Researcher: The target is a cupin domain from Actinomycetota: MTEILDLSRTYLHLNESGAEQLPVDDQFWERVISGALPLPGWLVAVFEFPEADDGEQGDSEMHPLGDEVHLCLSGAMSAVLEYDTGTKVIDFAAGEACQVPRGTWHRLVARQPSRIVSFTFGTGTEHRAAG

The starting nanobody, numbered sequentially like the target, is: QVQLVESGGGLAQAGGSLRLSCAASGRTNSAVVFAWFRQPPGKEREFVAAGSWEGGSTYYADSVKGRFTISRDNAKNTVYLQMNSLKPEDTAVYYCAALRVPRYSIFGYTIYWGQGTQVTVSS

The predicted pose of the binder on its target:
């Protein structure tokens, strides 16, 4: 059945030949923590940053088994890449995408109100506190 | 970032009740869900109950539905598990957990765990 989707409210799991809808309902995160809803490999979601975001709220993350791509739909974004030798900041704006290779510790920063589409292969993802 | 400390465990008789508490501190405003898990002797840790940090939604394992109630006291930053109609199979170490989700990643969630509290139910 063909539908219009709001990807900020329904994520997509991509398999070899199709896409499965994952509605983000009132119990979504309860199902995640319980194990009733595993988050499979490739997921596509829209995230909104209603105002500039200095990045202090979140953990850094690293995807060991696959890459991640963030496409900026509107606004201005930065990816903060964390290496043993220091950090690198990559700016990207509407129409541009940032590809984060597997194994790279990173976090996202919004420099102004922004919307992104994220394509993440998240199996095995690790987290650590942002500095 | 979030510290969780359980209390209220102990010995109960079958058919009895216990109330577990979990004191949360640190950056609790970033938590989305709070939960209870348990680890029975010689078994893997298993899910018991979860609830929204800010909302009213709850979610229970089938084995405890109708007997256990998860709740939160916003003023005390404390999560509770009311355990009624206890059975010997409820014997386990009970763990409080909190799930934190960043604004931009569905894989960036973090689960914080407490140290556990022992519950023993005798027949």
């Amino acid at each position: 059945m063909t539908e219009i989707l709001d990807l900020s409210r329904t994520y997509l799991h991509l398999n070899e030949s199709g896409a499965e809808q994952l509605p983000v309902d009132d119990q979504f995160w309860e199902r995640v923590i319980s194990g009733a809803l595993p988050l499979p490999g490739w997921l596509v979601a829209v995230f909104e940053f209603p105002e500039a975001d200095d990045g202090e709220q979140g953990d850094s993350e690293m995807h060991p088994l696959g890459d991640e791509v963030h496409l900026c739909l509107s606004g201005a974004m930065s990816a903060v890449l964390e290496y043993d030798t220091g950090t690198k900041v990559i700016d990207f704006a509407a129409g541009e995408a940032c590809q984060v290779p597997r194994g790279t510790w990173h976090r996202l920063v919004a420099r102004q109100p922004s919307r992104i589409v994220s394509f993440t292969f998240g199996t095995g993802t690790e987290h650590r506190a942002a500095g | 970032q979030v510290q969780l400390v359980e209390s209220g465990g102990g010995l109960a008789q079958a058919g009895g009740s216990l109330r577990l508490s979990c004191a949360a501190s640190g950056r609790t405003n970033s938590a989305v869900v709070f939960a209870w898990f348990r680890q029975p002797p010689g078994k893997e840790r298993e899910f018991v109950a979860a609830g929204s940090w800010e909302g009213g939604s709850t979610y229970y394992a089938d084995s405890v539905k109708g007997r256990f109630t998860i709740s939160r006291d916003n003023a005390k930053n404390t999560v509770y598990l009311q355990m009624n109609s206890l059975k010997p199979e409820d014997t386990a170490v009970y763990y409080c957990a909190a799930l934190r989700v960043p604004r931009y990643s569905i894989f960036g969630y973090t689960i914080y765990w407490g140290q556990g509290t022992q519950v023993t139910v005798s027949s």

Modeller: All structures and outcomes here come from prediction, with no laboratory measurement behind them.

Researcher: The first trial changes V to T at position 32 in CDR1, plus R to G at 100 and R to E at 103 in CDR3. What happens?

Modeller: The combination is predicted to impair binding. T32 still rests on target W29, but the arginines' salt bridges to target D59 and D53 disappear, a plausible cost. The starting design remains the incumbent.

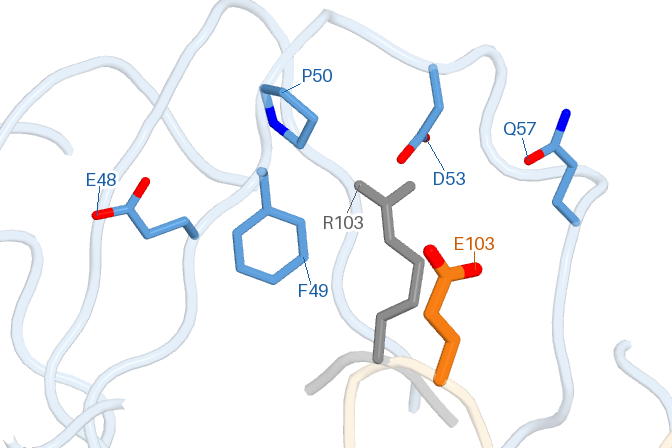
R to E at 103 near target F49, D53 and Q57, with the old side chain gray, the new orange and the target blue. Only one of the repeated predictions is pictured each time, with dashes for its possible hydrogen bonds; the text goes by what most predictions agree on, which may be fewer bonds.

Researcher: What about Y to F at 59 in CDR2, with V to I at 101 in CDR3?

Modeller: Predicted binding is about the same, so neither is kept. F59 covers target E30, R31, S34 and A36 as tyrosine does, suggesting the hydroxyl is dispensable. I101 retains the contact with target W29.

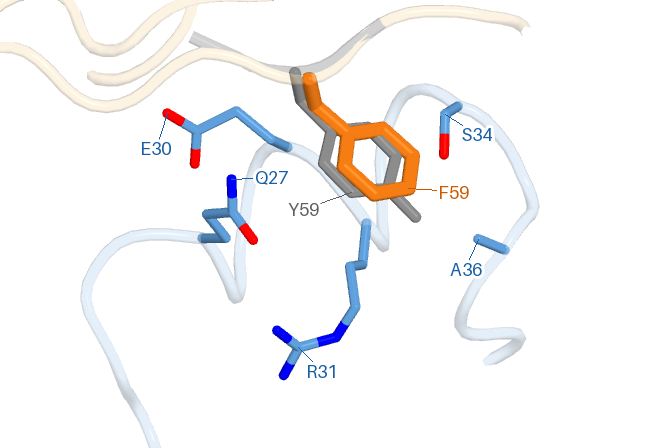
Y to F at 59, with target E30, R31, S34 and A36.

Researcher: And V to L at 33 in CDR1, with S to G at 105 in CDR3?

Modeller: These are predicted to impair binding and are dropped. L33 still meets target W29, E30 and I33, but nearby CDR2 contacts loosen, perhaps from crowding. Glycine also lacks the hydroxyl that bonds S105 to target E61.

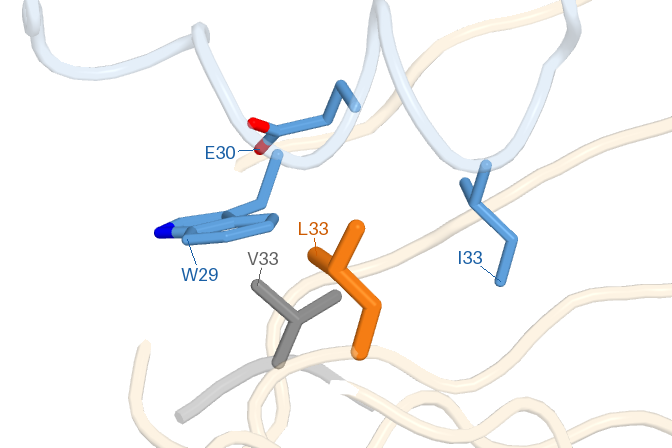
V to L at 33, with target W29, E30 and I33.

Researcher: In CDR3, how do R to P at 103 and Y to S at 104 fare?

Modeller: They leave predicted binding essentially unchanged, and the incumbent stays. The salt bridge to target D53 goes, as does most of the tyrosine's packing. Binder R27 gains a salt bridge to target D59, which may compensate.

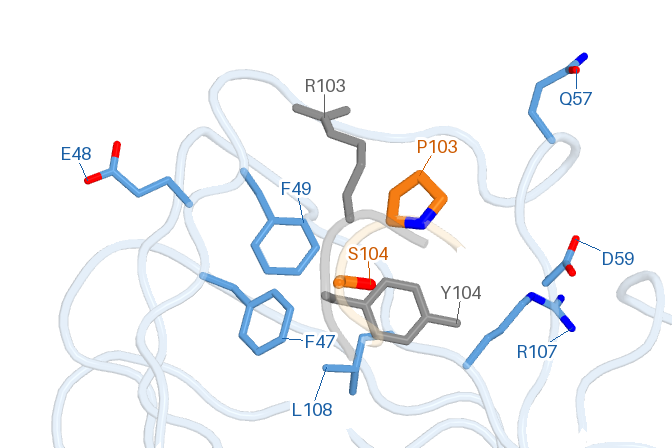
R to P at 103 and Y to S at 104, with target F49, D59, R107 and L108.

Researcher: Take G to S at 55 in CDR2 and F to Y at 107 in CDR3.

Modeller: This pair is predicted to improve binding and becomes the incumbent. Y107 keeps the ring against target L39, L43 and T120 while adding hydrogen bonds to the backbone of L39 and G41. S55 only grazes target D26, so the new hydroxyl at 107 is the likelier cause, though it isn't isolated.

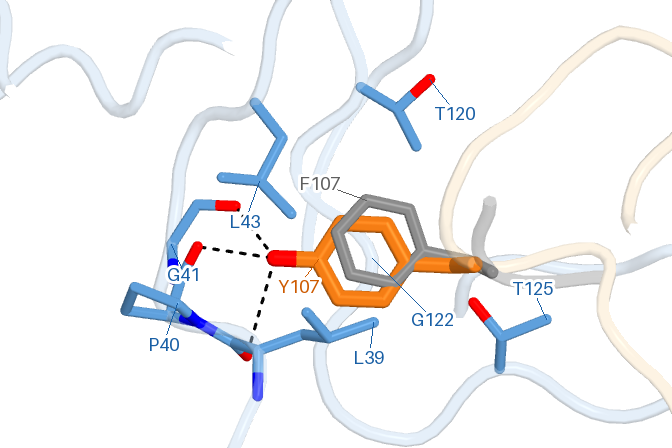
F to Y at 107, with target L39, G41, L43 and T120.

Researcher: What follows from V to F at 33, Y to K at 59 and Y to W at 107?

Modeller: Together they are predicted to impair binding severely and are discarded. F33 loses target I33, K59 retains only target E30, and W107 gives up the bonds to the target's L39 and G41 backbone. Any of these could contribute.

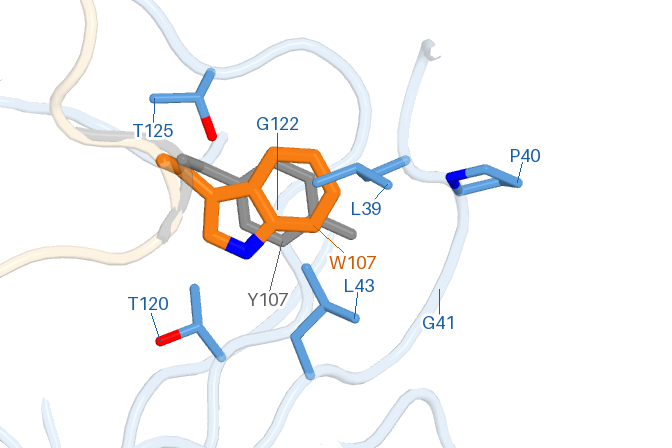
Y to W at 107, with target L39, G41, L43 and T120.

Researcher: How about S to Q at 57 in CDR2, with S to G at 105?

Modeller: The pair is predicted to impair binding, so the incumbent holds. Binder S57 hydrogen-bonds to target D26 and E30, which the longer glutamine merely brushes. Glycine at 105 removes a bond to target E68. Both sites appear to suit a short hydroxyl side chain.

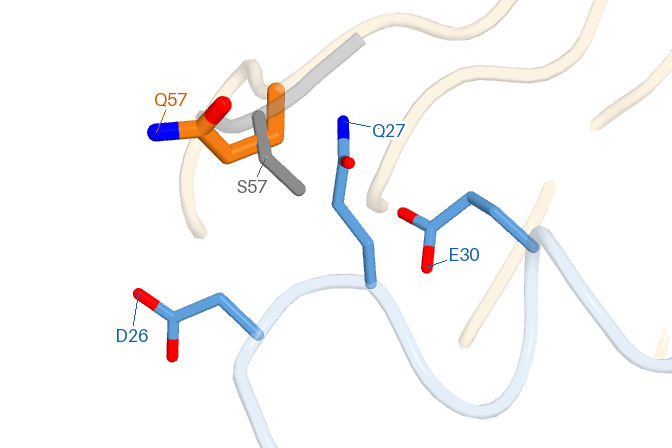
S to Q at 57, with target D26, Q27 and E30.

Researcher: Consider Y to S at 104, I to P at 106 and G to S at 108, all in CDR3.

Modeller: The set is predicted to improve binding and is carried forward. S104 packs less than tyrosine but keeps a backbone bond to target S118. P106 occupies much the same hydrophobic patch as isoleucine, on target Y11, L43, A45 and F47. S108 only skims target E61 and H127. Proline and the loss of glycine may stiffen the loop, but the credit is unresolved.

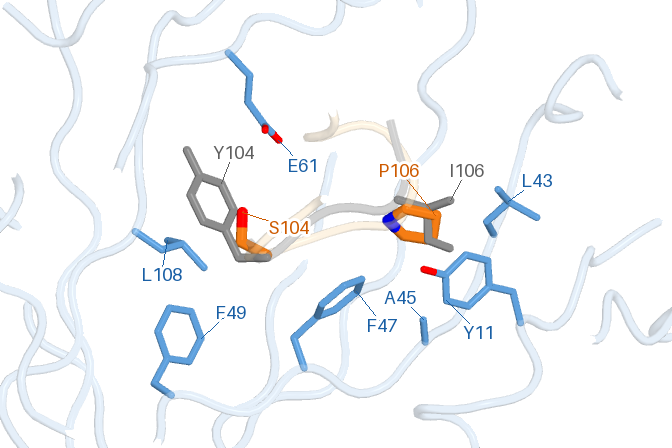
Y to S at 104 and I to P at 106, with target Y11, L43, A45, F47 and L108.

Researcher: What do S to K at 105 and Y to L at 107 do?

Modeller: They are predicted to impair binding sharply, and neither stays. K105 forms salt bridges with target E61 and E68, but the pose shifts. L107 moves onto the patch that binder P106 covers in the incumbent, losing tyrosine's bonds to target P40 and G41. The added charge pairing apparently cannot offset that rearrangement.

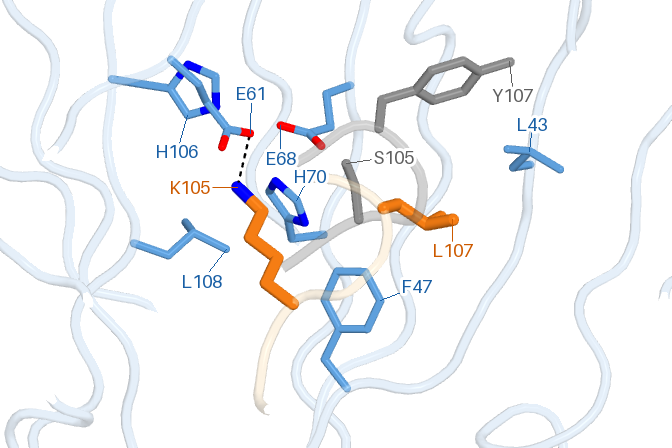
S to K at 105 and Y to L at 107, with target L43, F47, E61 and E68.

Researcher: And E to G at 54 in CDR2, with P to G at 102 in CDR3?

Modeller: Here the replacements are predicted to improve binding, giving a new incumbent. Position 54 has no stable contact either way, and G102 gives up proline's packing on target W29 and F47. Binder V101 now meets target W29, and S108 bonds to target E61. Glycine may let the loop settle, though removing a negative charge near an acidic target could also help.

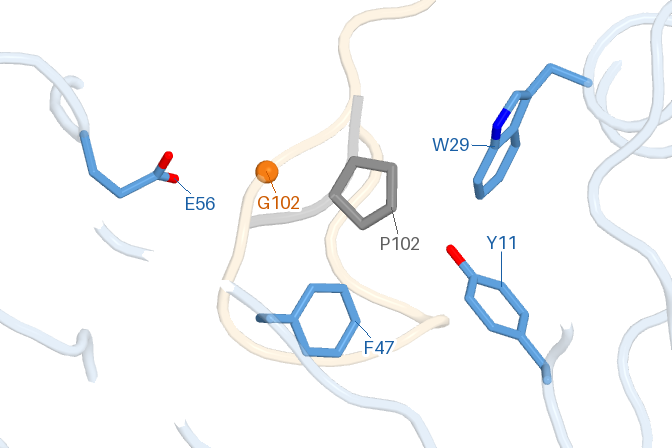
P to G at 102, with target W29 and F47.

Researcher: What comes of W to V at 53 in CDR2 and T to Y at 110 in CDR3?

Modeller: No clear change in binding is predicted, and neither is adopted. Position 53 stays clear of the interface. Y110 trades threonine's hydrogen bond to target D59 for packing on target H127, seemingly an even exchange.

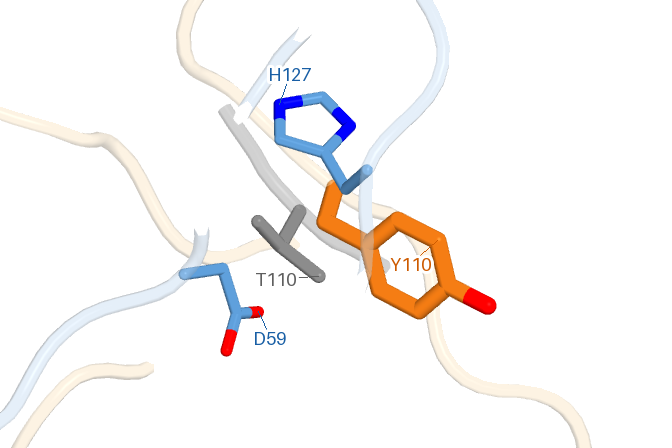
T to Y at 110, with target D59 and H127.

Researcher: Suppose we change Y to N at 59 and, in CDR3, Y to F at 112.

Modeller: Predicted binding holds level, as does the incumbent. N59 barely reaches the target helix at E30 and S34, and F112 cannot make tyrosine's bond to target D59. The contacts don't explain why these losses cost so little.

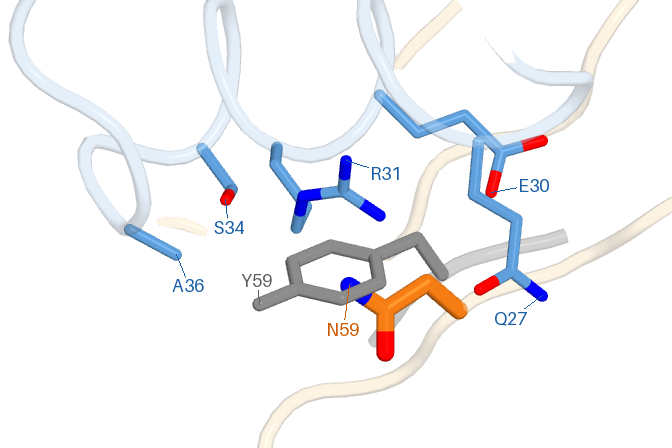
Y to N at 59, with target E30, R31 and S34.

Researcher: What about V to R at 32 and S to R at 57?

Modeller: The arginines are predicted to impair binding and are left out. R32 still touches target W29, but R57 lies against target Q27 and loses serine's bond to E30. As with glutamine, the side chain may be too long for that bond.

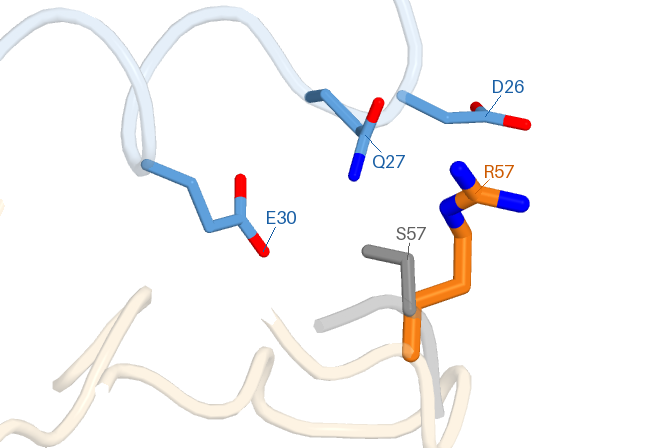
S to R at 57, with target D26, Q27 and E30.

Researcher: How do A to I at 35 in CDR1, S to W at 104 and Y to H at 109 in CDR3 compare?

Modeller: They are predicted to impair binding greatly, so nothing carries over. I35 still meets target I33, and W104 adds contacts with target E61, H70 and R107. However, H109 loses tyrosine's packing on target V32 and L39, and CDR1 loses contact with target W29 and E30. The extra bulk may unseat the binder from that helix.

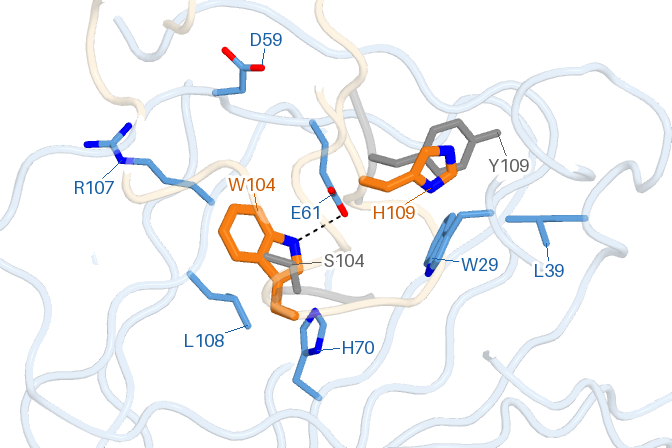
S to W at 104 and Y to H at 109, with target W29, L39, E61 and H70.

Researcher: And S to L at 105 with I to Y at 111, both in CDR3?

Modeller: This too is predicted to impair binding heavily and is set aside. Y111 keeps target I33 and adds a bond to the target's V32 backbone. L105, though, puts a hydrocarbon against target E61 where serine makes a hydrogen bond, and binder Y107 loses its bonds to target P40 and G41. That suggests a displaced loop.

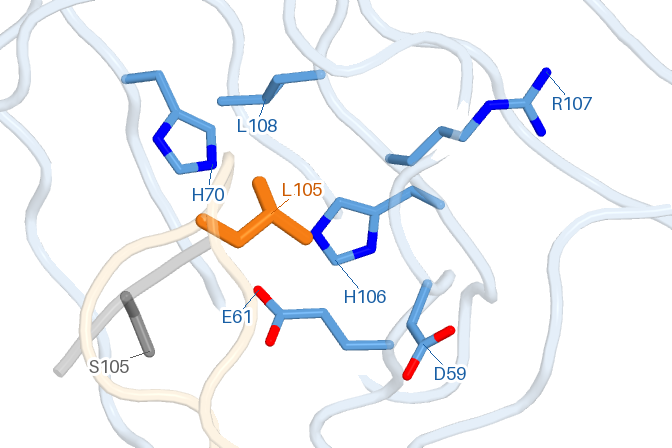
S to L at 105, with the old binder overlaid on the new pose, near target E61, H70 and L108.

Researcher: What happens with S to N at 105 and Y to Q at 107?

Modeller: The pair is predicted to impair binding, leaving the incumbent in place. N105 bonds to target E61, E68 and T120, and Q107 to the target backbone around L43 to A45. Yet the pose shifts and 107 leaves target L39, P40 and G41, so where the bonds form seems to matter more than their abundance.

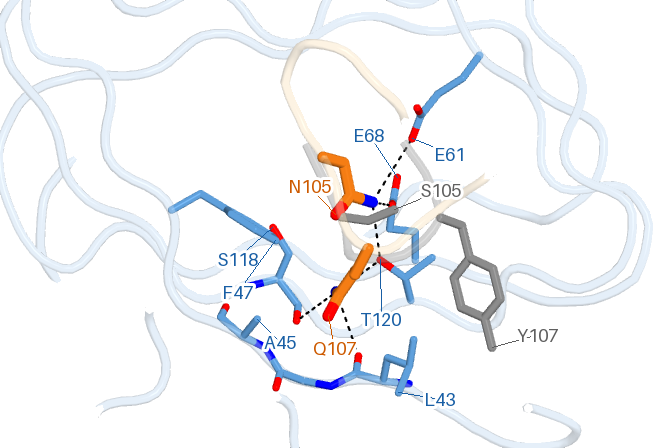
S to N at 105 and Y to Q at 107, with target L43, A45, E61, E68 and T120.

Researcher: How about G to S at 54 and T to E at 110?

Modeller: Binding is predicted to stay much the same, and neither is retained. S54 makes no lasting contact. E110 sits near the like charge of target D59 but bonds to target H127, which may balance it.

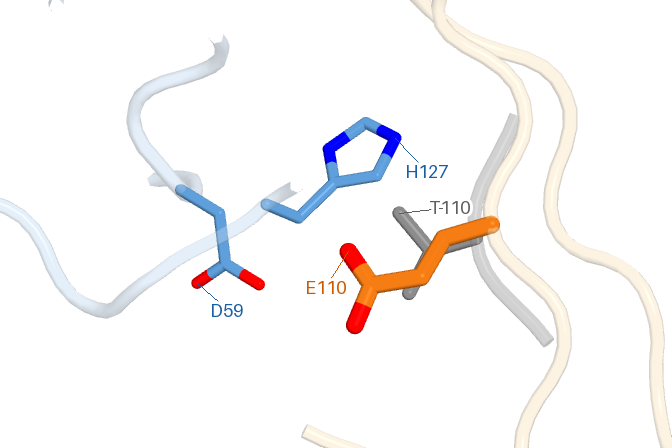
T to E at 110, with target D59 and H127.

Researcher: And G to N at 102 with S to R at 108?

Modeller: These are predicted to impair binding substantially and are dropped. N102 only brushes target D59. R108 turns serine's hydrogen bond with target E61 into a salt bridge, but binder S104 loses its bond to target S118 and S105 its packing on T120. The larger side chains probably distort the loop.

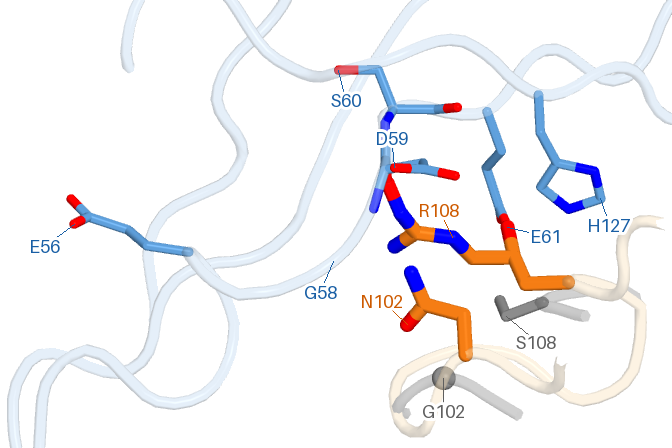
G to N at 102 and S to R at 108, with target D59, E61 and H127.

Researcher: Which design is best overall?

Modeller: The incumbent from the tenth trial, carrying G54, S55, G102, S104, P106, Y107 and S108. It is predicted to bind far better than the start, with a confidently modelled interface: QVQLVESGGGLAQAGGSLRLSCAASGRTNSAVVFAWFRQPPGKEREFVAAGSWGSGSTYYADSVKGRFTISRDNAKNTVYLQMNSLKPEDTAVYYCAALRVGRSSPYSYTIYWGQGTQVTVSS

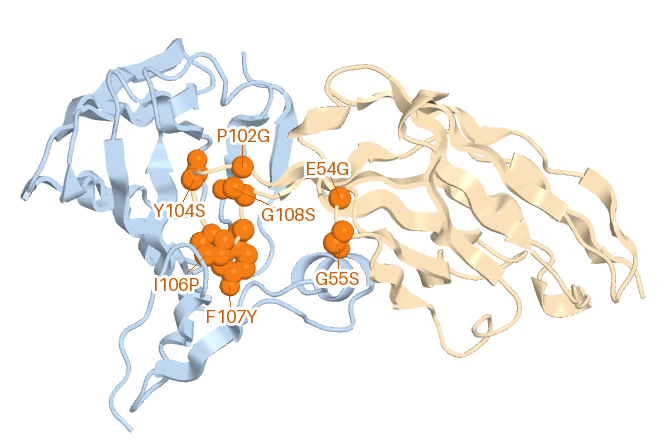
The final complex, with the target pale blue, the binder pale orange and side chains that differ from the start as orange spheres.

Researcher: What does this target want from a binder?

Modeller: The predictions favor a CDR3 with tyrosine at 107, packing on target L39, L43 and T120 and bonding to the backbone at P40 and G41. Beside it, they favor a compact hydrophobic residue such as proline at 106, glycine at 102, and serines at 104, 105 and 108, the last two bonding to target E61. On the target's W29 to S34 helix, they favor hydrophobic packing from binder V33, L99 and Y109, with serine at 57 bonding to target E30. Binder positions 53, 59, 110 and 112 tolerate some change.

They disfavor bulkier residues at 33, 57, 105 and 108, and swapping out Y107, even when new salt bridges or hydrogen bonds appear. Because the replacements come in groups, these single-position preferences remain inferences.